# Minibinder design against a TACK group aspartic protease

The target is a clan AA aspartic protease from the TACK group of archaea, possibly a single domain of the protein.

Target sequence: MGVRVRVSIRYKENNITTVALVNSGYESEIPEIHLPLALARRLGLPLERLRAERYRVVGSETTTYVLGYVEVKVITEDRESEWVRARAVSVPGEPEVLLGDAIIEELGIDVVKPRSGLWRFIDEEKLRRSEEAEYWVE

Starting binder sequence: DEIMRELLAEVERTNAAWSGAFRLIRKENGDKPLSKADENKLAILQQADKQAMDDFLEYKAQQ

Folding the sequences together gives this model.
Amino acid sequence: MGVRVRVSIRYKENNITTVALVNSGYESEIPEIHLPLALARRLGLPLERLRAERYRVVGSETTTYVLGYVEVKVITEDRESEWVRARAVSVPGEPEVLLGDAIIEELGIDVVKPRSGLWRFIDEEKLRRSEEAEYWVE
Amino acid sequence: DEIMRELLAEVERTNAAWSGAFRLIRKENGDKPLSKADENKLAILQQADKQAMDDFLEYKAQQ
């Protein structure tokens, strides 16, 4: 159902480790990450600074709720990526952290077998298994 | 600004309503596919949360 990886997300002095969905079909032109509002609050992102960005897709309008910027890295048992700066956004009704395709590339994530849950760092041959989903519902 | 605080409180209330319902539905059903009734319940709550966020942002844009 998708490949999930463990990430650390940092905002100022706050750091949270959680699981993010990699291959959700989330396209972005810049490094971008979706955060559930519960996680954004715990990171200390100021919700009063939310702003809307609107765009049309196939005859309808879509609103993205921008929260600011965070840093993200992938964590595994034996290796971590570098920190990557990403735009943090939120949409109602999405309880998982989602990675946009631009930050997936910057983090060096290569999805090898999406149905089987296998991925690797792009510069390695070692295959790694997907993590279990984590939902931010409190 | 009391209006802004009330609008943000509504965002938090609607987000909590959605996430509480999602948590309870998952607790009852585990990883099973959602029933249509549960999907409809979550969709209603999601739309309310979206509306609360849009109301906050519209007010903020007019300040």
């Amino acid at each position: 159902m998708g490949v999930r990886v463990r990430v650390s997300i940092r905002y100022k002095e706050n750091n949270i480790t959680t699981v993010a969905l990699v291959n959700s079909g989330y396209e972005s032109e810049i490094p971008e990450i979706h955060l559930p509002l519960a996680l954004a609050r715990r990171l200390g992102l100021p919700l009063e600074r939310l702003r809307a960005e609107r765009y049309r897709v196939v005859g309808s309008e879509t609103t993205t709720y921008v929260l600011g910027y965070v840093e993200v890295k992938v964590i595994t048992e034996d290796r971590e990526s570098e920190w990557v700066r990403a735009r943090a956004v939120s949409v109602p009704g999405e309880p998982e952290v989602l990675l946009g395709d631009a930050i997936i590339e910057e983090l060096g994530i290569d999805v090898v077998k999406p149905r089987s849950g296998l991925w690797r760092f792009i510069d390695e041959e070692k295959l790694r298994r997907s993590e279990e989903a984590e939902y931010w519902v409190e | 600004d009391e209006i802004m605080r009330e609008l943000l409180a509504e965002v938090e209330r609607t987000n909590a309503a959605w996430s509480g319902a999602f948590r309870l539905i998952r607790k009852e059903n585990g990883d099973k596919p959602l029933s249509k009734a549960d999907e409809n319940k979550l969709a209603i709550l999601q739309q309310a949360d979206k509306q609360a966020m849009d109301d906050f942002l519209e007010y903020k844009a007019q300040q």

The target's site spans helical Leu37, Arg41 and Leu47–Arg49, strand residues Arg51, Ala52 and Tyr65, and loops carrying Leu50, Pro92–Pro95 and Tyr135–Val137. A 63-residue minibinder meets it with two helices.

All structures and effects here are computed, not measured. Each mutant alters the baseline, the best binder so far.

## 1. Binder Leu8 and Asp54

Changing leucine 8 to lysine and aspartate 54 to glutamate sharply lowers predicted affinity. Leu8 lies against target Leu47 and Glu48, and Asp54 hydrogen-bonds to target Tyr65. The mutant cannot be placed reliably, perhaps because lysine brings charge to a greasy contact.

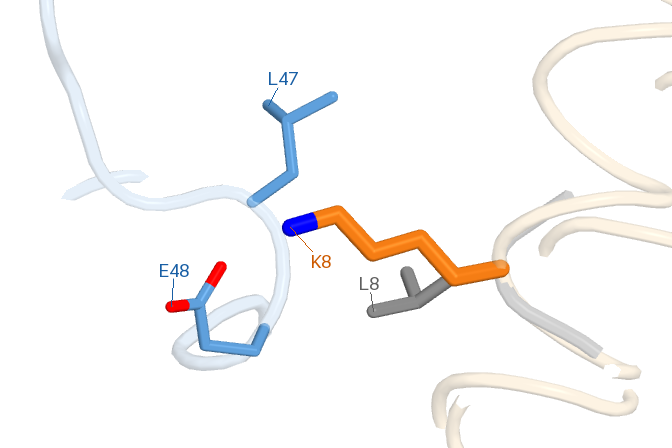
Leucine 8 to lysine, overlaid on the baseline pose by target Leu47 and Glu48, with the old side chain gray, the new orange and the target blue. Each close-up shows one of several predicted models, with close polar atoms joined by dashes; the description keeps to bonds found in a majority of the models.

## 2. Binder Gln46 and Asp54

The glutamine 46 to methionine, aspartate 54 to phenylalanine mutant is predicted to bind far more weakly. Met46 keeps target Gly93 but loses the backbone hydrogen bond to target Pro92, while Phe54 finds no steady partner. Removing these polar links probably outweighs any hydrophobic gain.

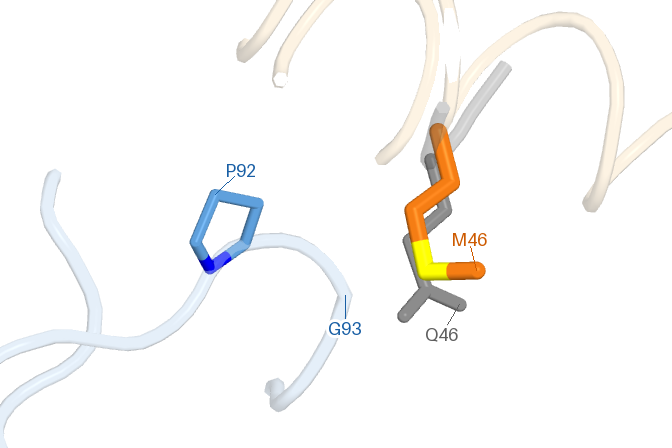
Glutamine 46 to methionine, by target Pro92 and Gly93.

## 3. Binder Asn15 and Arg26

If asparagine 15 goes to methionine and arginine 26 to valine, expected binding is much worse. The original helix 1 residues touch target Leu37 and Tyr135, respectively. No dependable complex emerges, and either substitution could be responsible.

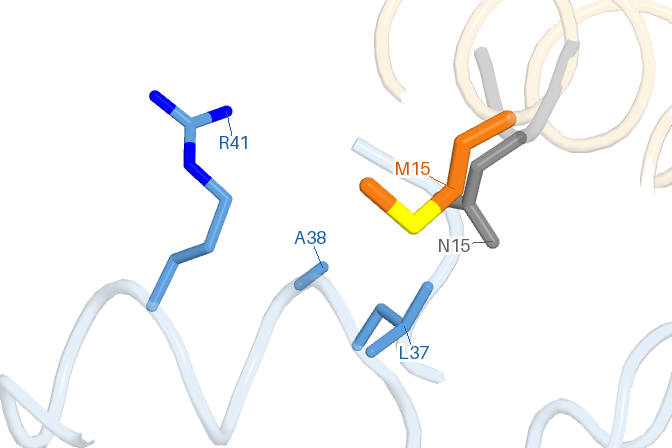
Asparagine 15 to methionine, overlaid on the baseline pose by target Leu37 and Arg41.

## 4. Binder Glu12 and Phe56

Relative to the baseline, glutamate 12 to asparagine with phenylalanine 56 to glutamine makes a far poorer predicted binder. Glu12 forms a salt bridge with target Arg41, and Phe56 covers target Glu48 and Leu50. Losing both charge and ring may explain why the pose becomes uncertain.

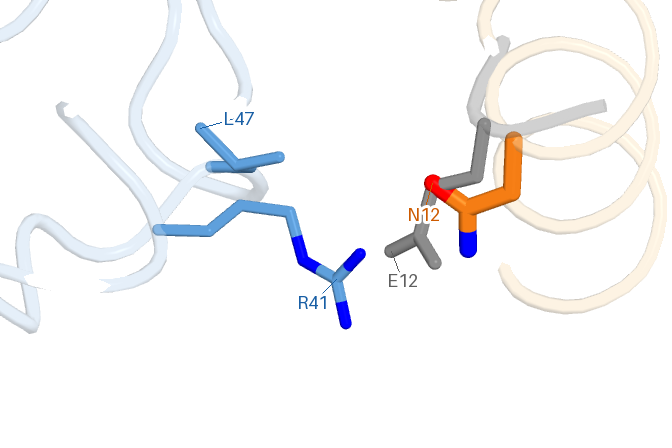
Glutamate 12 to asparagine, overlaid on the baseline pose by target Arg41 and Leu47.

## 5. Binder Phe22 and Leu57

When phenylalanine 22 goes to leucine and leucine 57 to arginine, modelled binding weakens greatly. Phe22 nestles among target Pro95, Tyr135 and Val137, and Leu57 against target Leu50–Ala52 and Tyr65. The mutant has no trustworthy pose; lost aromatic surface or charge near target Arg51 could contribute.

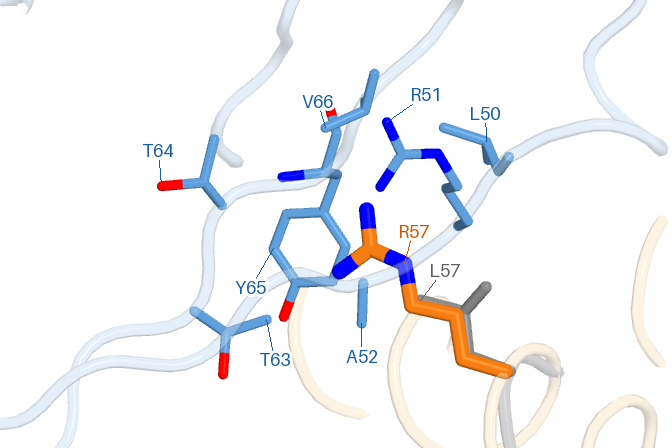
Leucine 57 to arginine, overlaid on the baseline pose by target Leu50–Ala52 and Tyr65.

## 6. Binder Glu12 and Arg23

With glutamate 12 to tryptophan and arginine 23 to valine, predicted affinity falls steeply. Tryptophan cannot pair charges with target Arg41, and valine may be too short to reach target Val137 as Arg23 does. Without a reliable pose, these remain inferences.

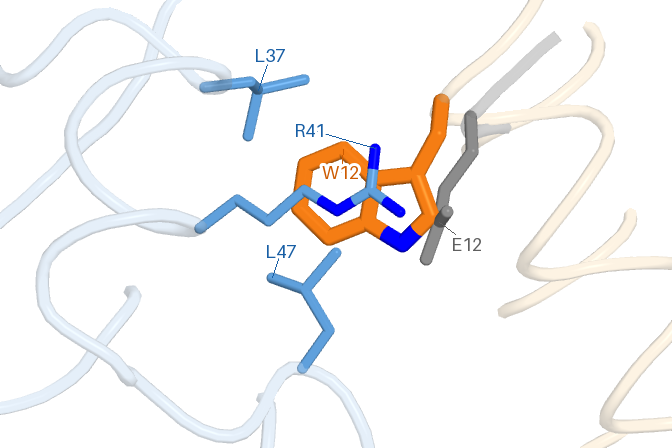
Glutamate 12 to tryptophan, by target Leu37, Arg41 and Leu47.

## 7. Binder Phe22 and Leu57

The phenylalanine 22 to leucine, leucine 57 to proline mutant is a much weaker binder in the model. Its placement is unresolved. Proline may distort helix 2 beside target Leu50, though Leu22, shared with mutant 5, could account for both results.

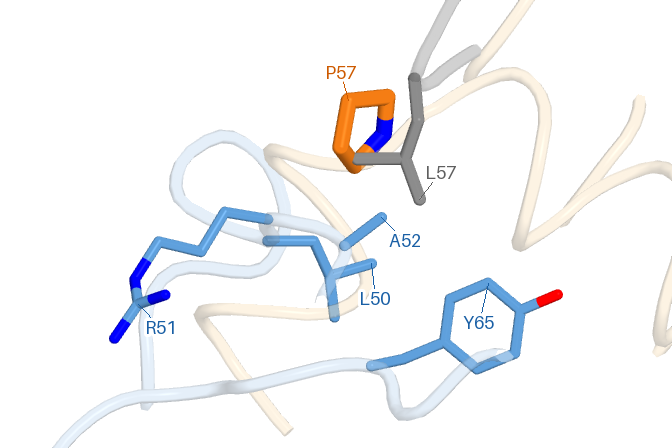
Leucine 57 to proline, overlaid on the baseline pose by target Leu50–Ala52 and Tyr65.

## 8. Binder Arg26 and Met53

If arginine 26 goes to methionine and methionine 53 to leucine, the binder is expected to bind about equally well. Met26 lets go of target Tyr135; Leu53 keeps target Tyr65 and Pro92 but loses Leu37 and Leu50. Binder Gln46 also loses its hydrogen bond. The contacts do not explain this tolerance, and the baseline stands.

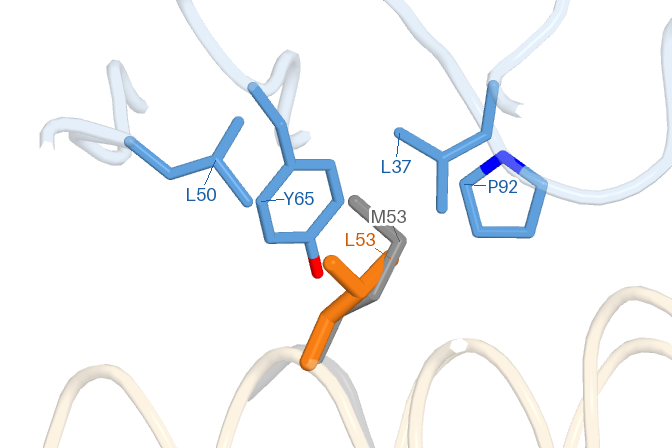
Methionine 53 to leucine, by target Leu37, Leu50, Tyr65 and Pro92.

## 9. Binder Asn15 and Asp49

Asparagine 15 to aspartate with aspartate 49 to serine makes a better predicted binder. Asp15 still touches target Leu37, while Ser49 only grazes target Pro92. Binder Glu12 loses its salt bridge and Lys50 loosens from that proline, so the contacts show no clear gain. Adding an acid near target Arg41, or removing one beside the proline, might help. Both substitutions enter the baseline.

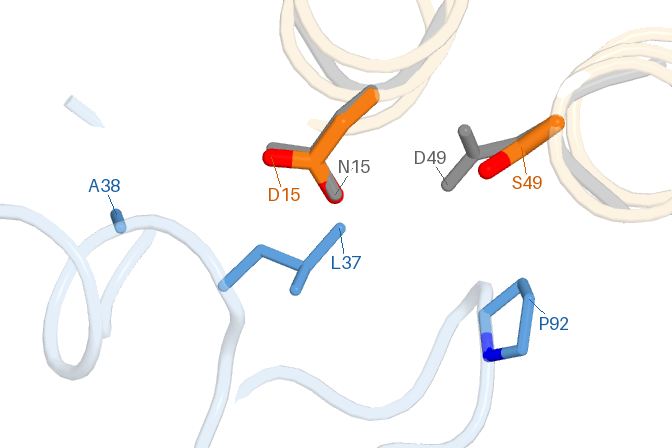
Asparagine 15 to aspartate and aspartate 49 to serine, by target Leu37, Ala38 and Pro92.

## 10. Binder Ser19 and Lys60

When serine 19 goes to histidine and lysine 60 to arginine, predicted binding weakens greatly. His19 keeps target Val137, adding Pro95 and a hydrogen bond to the Trp136 backbone. Arg60 keeps the bonds to the target's Glu48 and Leu50 backbone and adds contact with Arg49. Binder Gln46 leaves target Gly93, but the mostly richer contacts leave the drop unexplained.

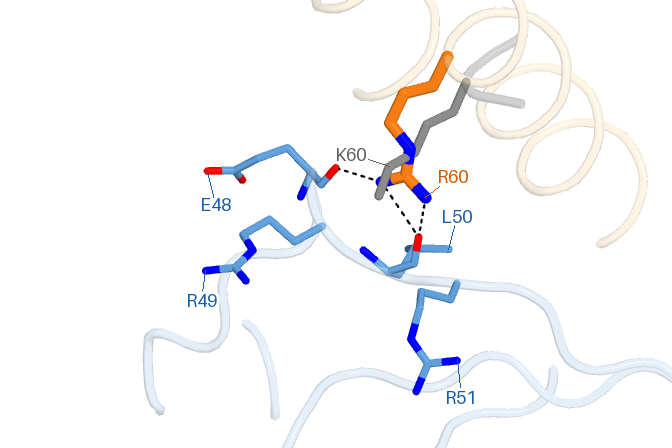
Lysine 60 to arginine, by target Glu48–Arg51.

## 11. Binder Asp15 and Gln46

Through aspartate 15 to methionine and glutamine 46 to methionine, computed affinity falls sharply. Met15 still meets target Leu37, but without a charge. Met46 touches target Pro92, losing its hydrogen bond and target Gly93. Mutant 8 tolerates losing that bond, so it is probably not the whole explanation.

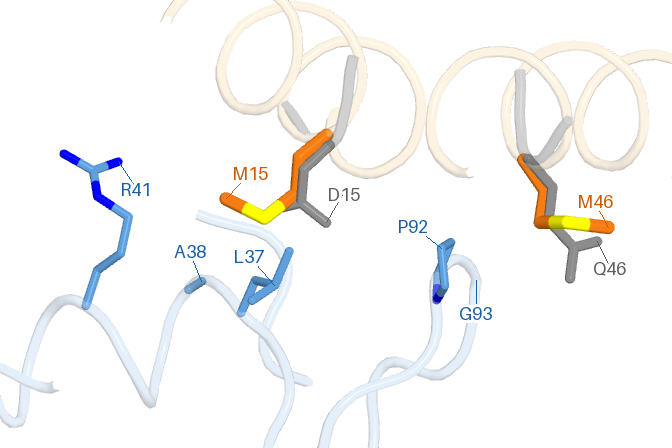
Aspartate 15 and glutamine 46 to methionine, by target Leu37, Arg41, Pro92 and Gly93.

## 12. Binder Lys50 and Asp54

The lysine 50 to arginine, aspartate 54 to phenylalanine mutant is predicted to be far weaker. Arg50 gains a hydrogen bond to the target's Pro92 backbone, while binder Gln46 shifts its bond to target Gly93. Phe54 again loses target Tyr65, a plausible cost shared with mutant 2.

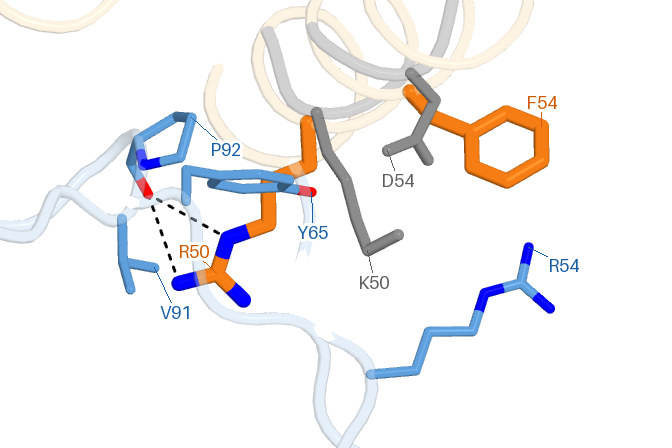
Lysine 50 to arginine and aspartate 54 to phenylalanine, by target Tyr65 and Pro92.

## 13. Binder Val11 and Asp15

If valine 11 goes to aspartate and aspartate 15 to leucine, expected binding is much worse. Val11 brushes target Leu37, which Asp15 also contacts. Swapping their charged and greasy characters yields no credible pose, and their effects cannot be separated.

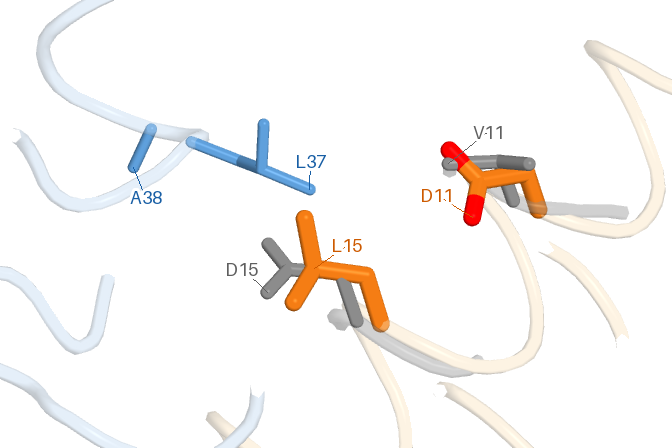
Valine 11 to aspartate and aspartate 15 to leucine, overlaid on the baseline pose by target Leu37 and Ala38.

## 14. Binder Met53 and Asp54

Methionine 53 to valine with aspartate 54 to glutamate makes a poorer predicted binder. Val53 retains target Tyr65 but loses Leu50 and Pro92, and the longer Glu54 no longer hydrogen-bonds to the tyrosine. A new salt bridge between binder Asp15 and target Arg41 apparently does not compensate.

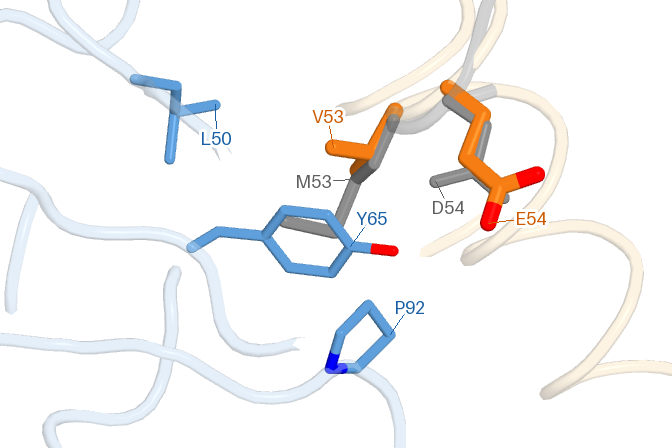
Methionine 53 to valine and aspartate 54 to glutamate, by target Leu50, Tyr65 and Pro92.

## 15. Binder Glu12 and Leu57

When glutamate 12 goes to aspartate and leucine 57 to valine, modelled binding strengthens. Asp12 restores the salt bridge to target Arg41, and Val57 keeps target Leu50–Ala52 while releasing Tyr65. Binder Met53 regains target Leu37, and binder Lys60 adds a bond to the target's Arg49 backbone. Shorter side chains may seat the helices better. Both substitutions join the baseline.

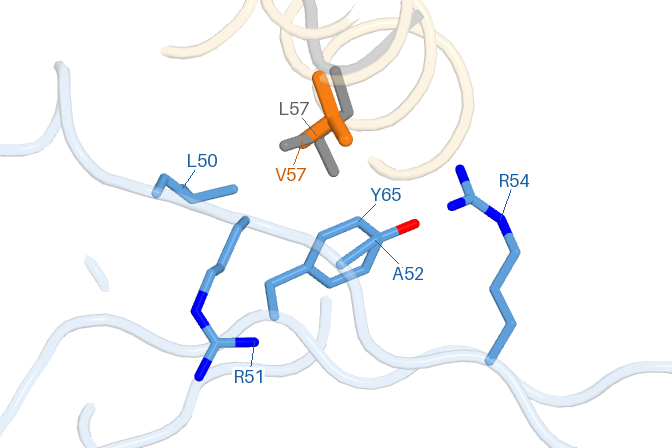
Leucine 57 to valine, by target Leu50–Ala52 and Tyr65.

## 16. Binder Ser19 and Asp54

With serine 19 to leucine and aspartate 54 to leucine, predicted affinity falls steeply. No convincing pose remains. Leucine may crowd target Val137, where Ser19 sits, and cannot replace Asp54's hydrogen bond to target Tyr65.

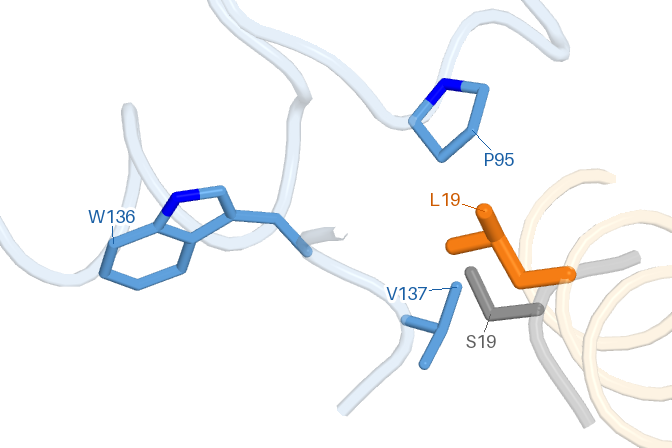
Serine 19 to leucine, overlaid on the baseline pose by target Pro95, Trp136 and Val137.

## 17. Binder Asp15 and Lys50

The aspartate 15 to glutamine, lysine 50 to valine mutant is predicted to bind far more weakly. Gln15 keeps target Leu37, and Val50 rests on target Pro92, which Lys50 only skims. Binder Leu8 leaves target Leu47 and Glu48, and binder Gln46 leaves target Gly93, suggesting a less favorable seating.

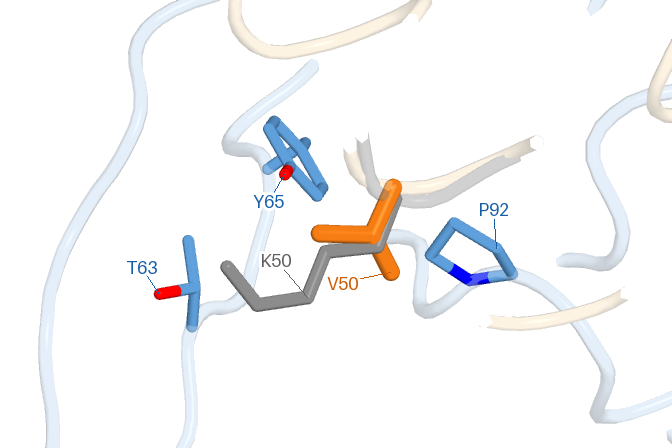
Lysine 50 to valine, by target Thr63, Tyr65 and Pro92.

## What the predictions favor

The best design is mutant 15, carrying Asp12, Asp15, Ser49 and Val57. It has a confidently modelled interface and is predicted to bind far better than the start.

Final binder sequence: DEIMRELLAEVDRTDAAWSGAFRLIRKENGDKPLSKADENKLAILQQASKQAMDDFVEYKAQQ

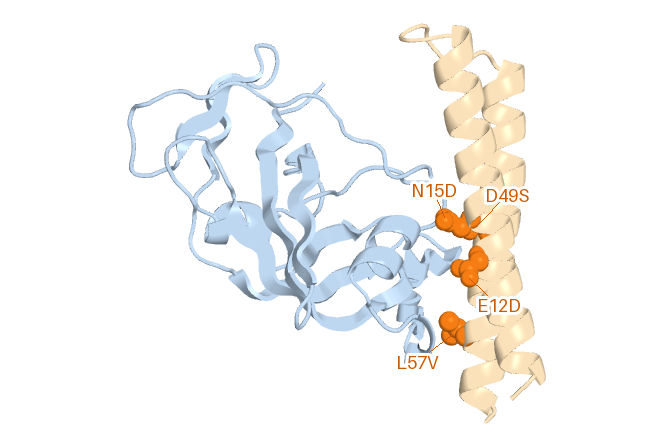
The final complex, with the target pale blue, the binder pale orange and side chains differing from the start as orange spheres.

Substitutions come in pairs, so individual preferences are inferred. On helix 1, the predictions favor short acids at 12 and 15, near target Arg41 and Leu37. Hydrophobic Leu8 covers target Leu47, while aromatic Trp18 and Phe22 meet target Pro95, with small Ser19 beside target Val137.

On helix 2, they favor Gln46 and small, neutral Ser49 at target Pro92, and Asp54 hydrogen-bonded to target Tyr65. Hydrophobic Met53, Phe56 and Val57 supply the packing, and Lys60 bonds to the target's Glu48–Leu50 backbone.

Substitutions to avoid, each seen only in pairs predicted to weaken binding, include neutral residues at 12, longer ones at 15 or 19, leucine at 22, methionine at 46, arginine or proline at 57, and every replacement tried for Asp54.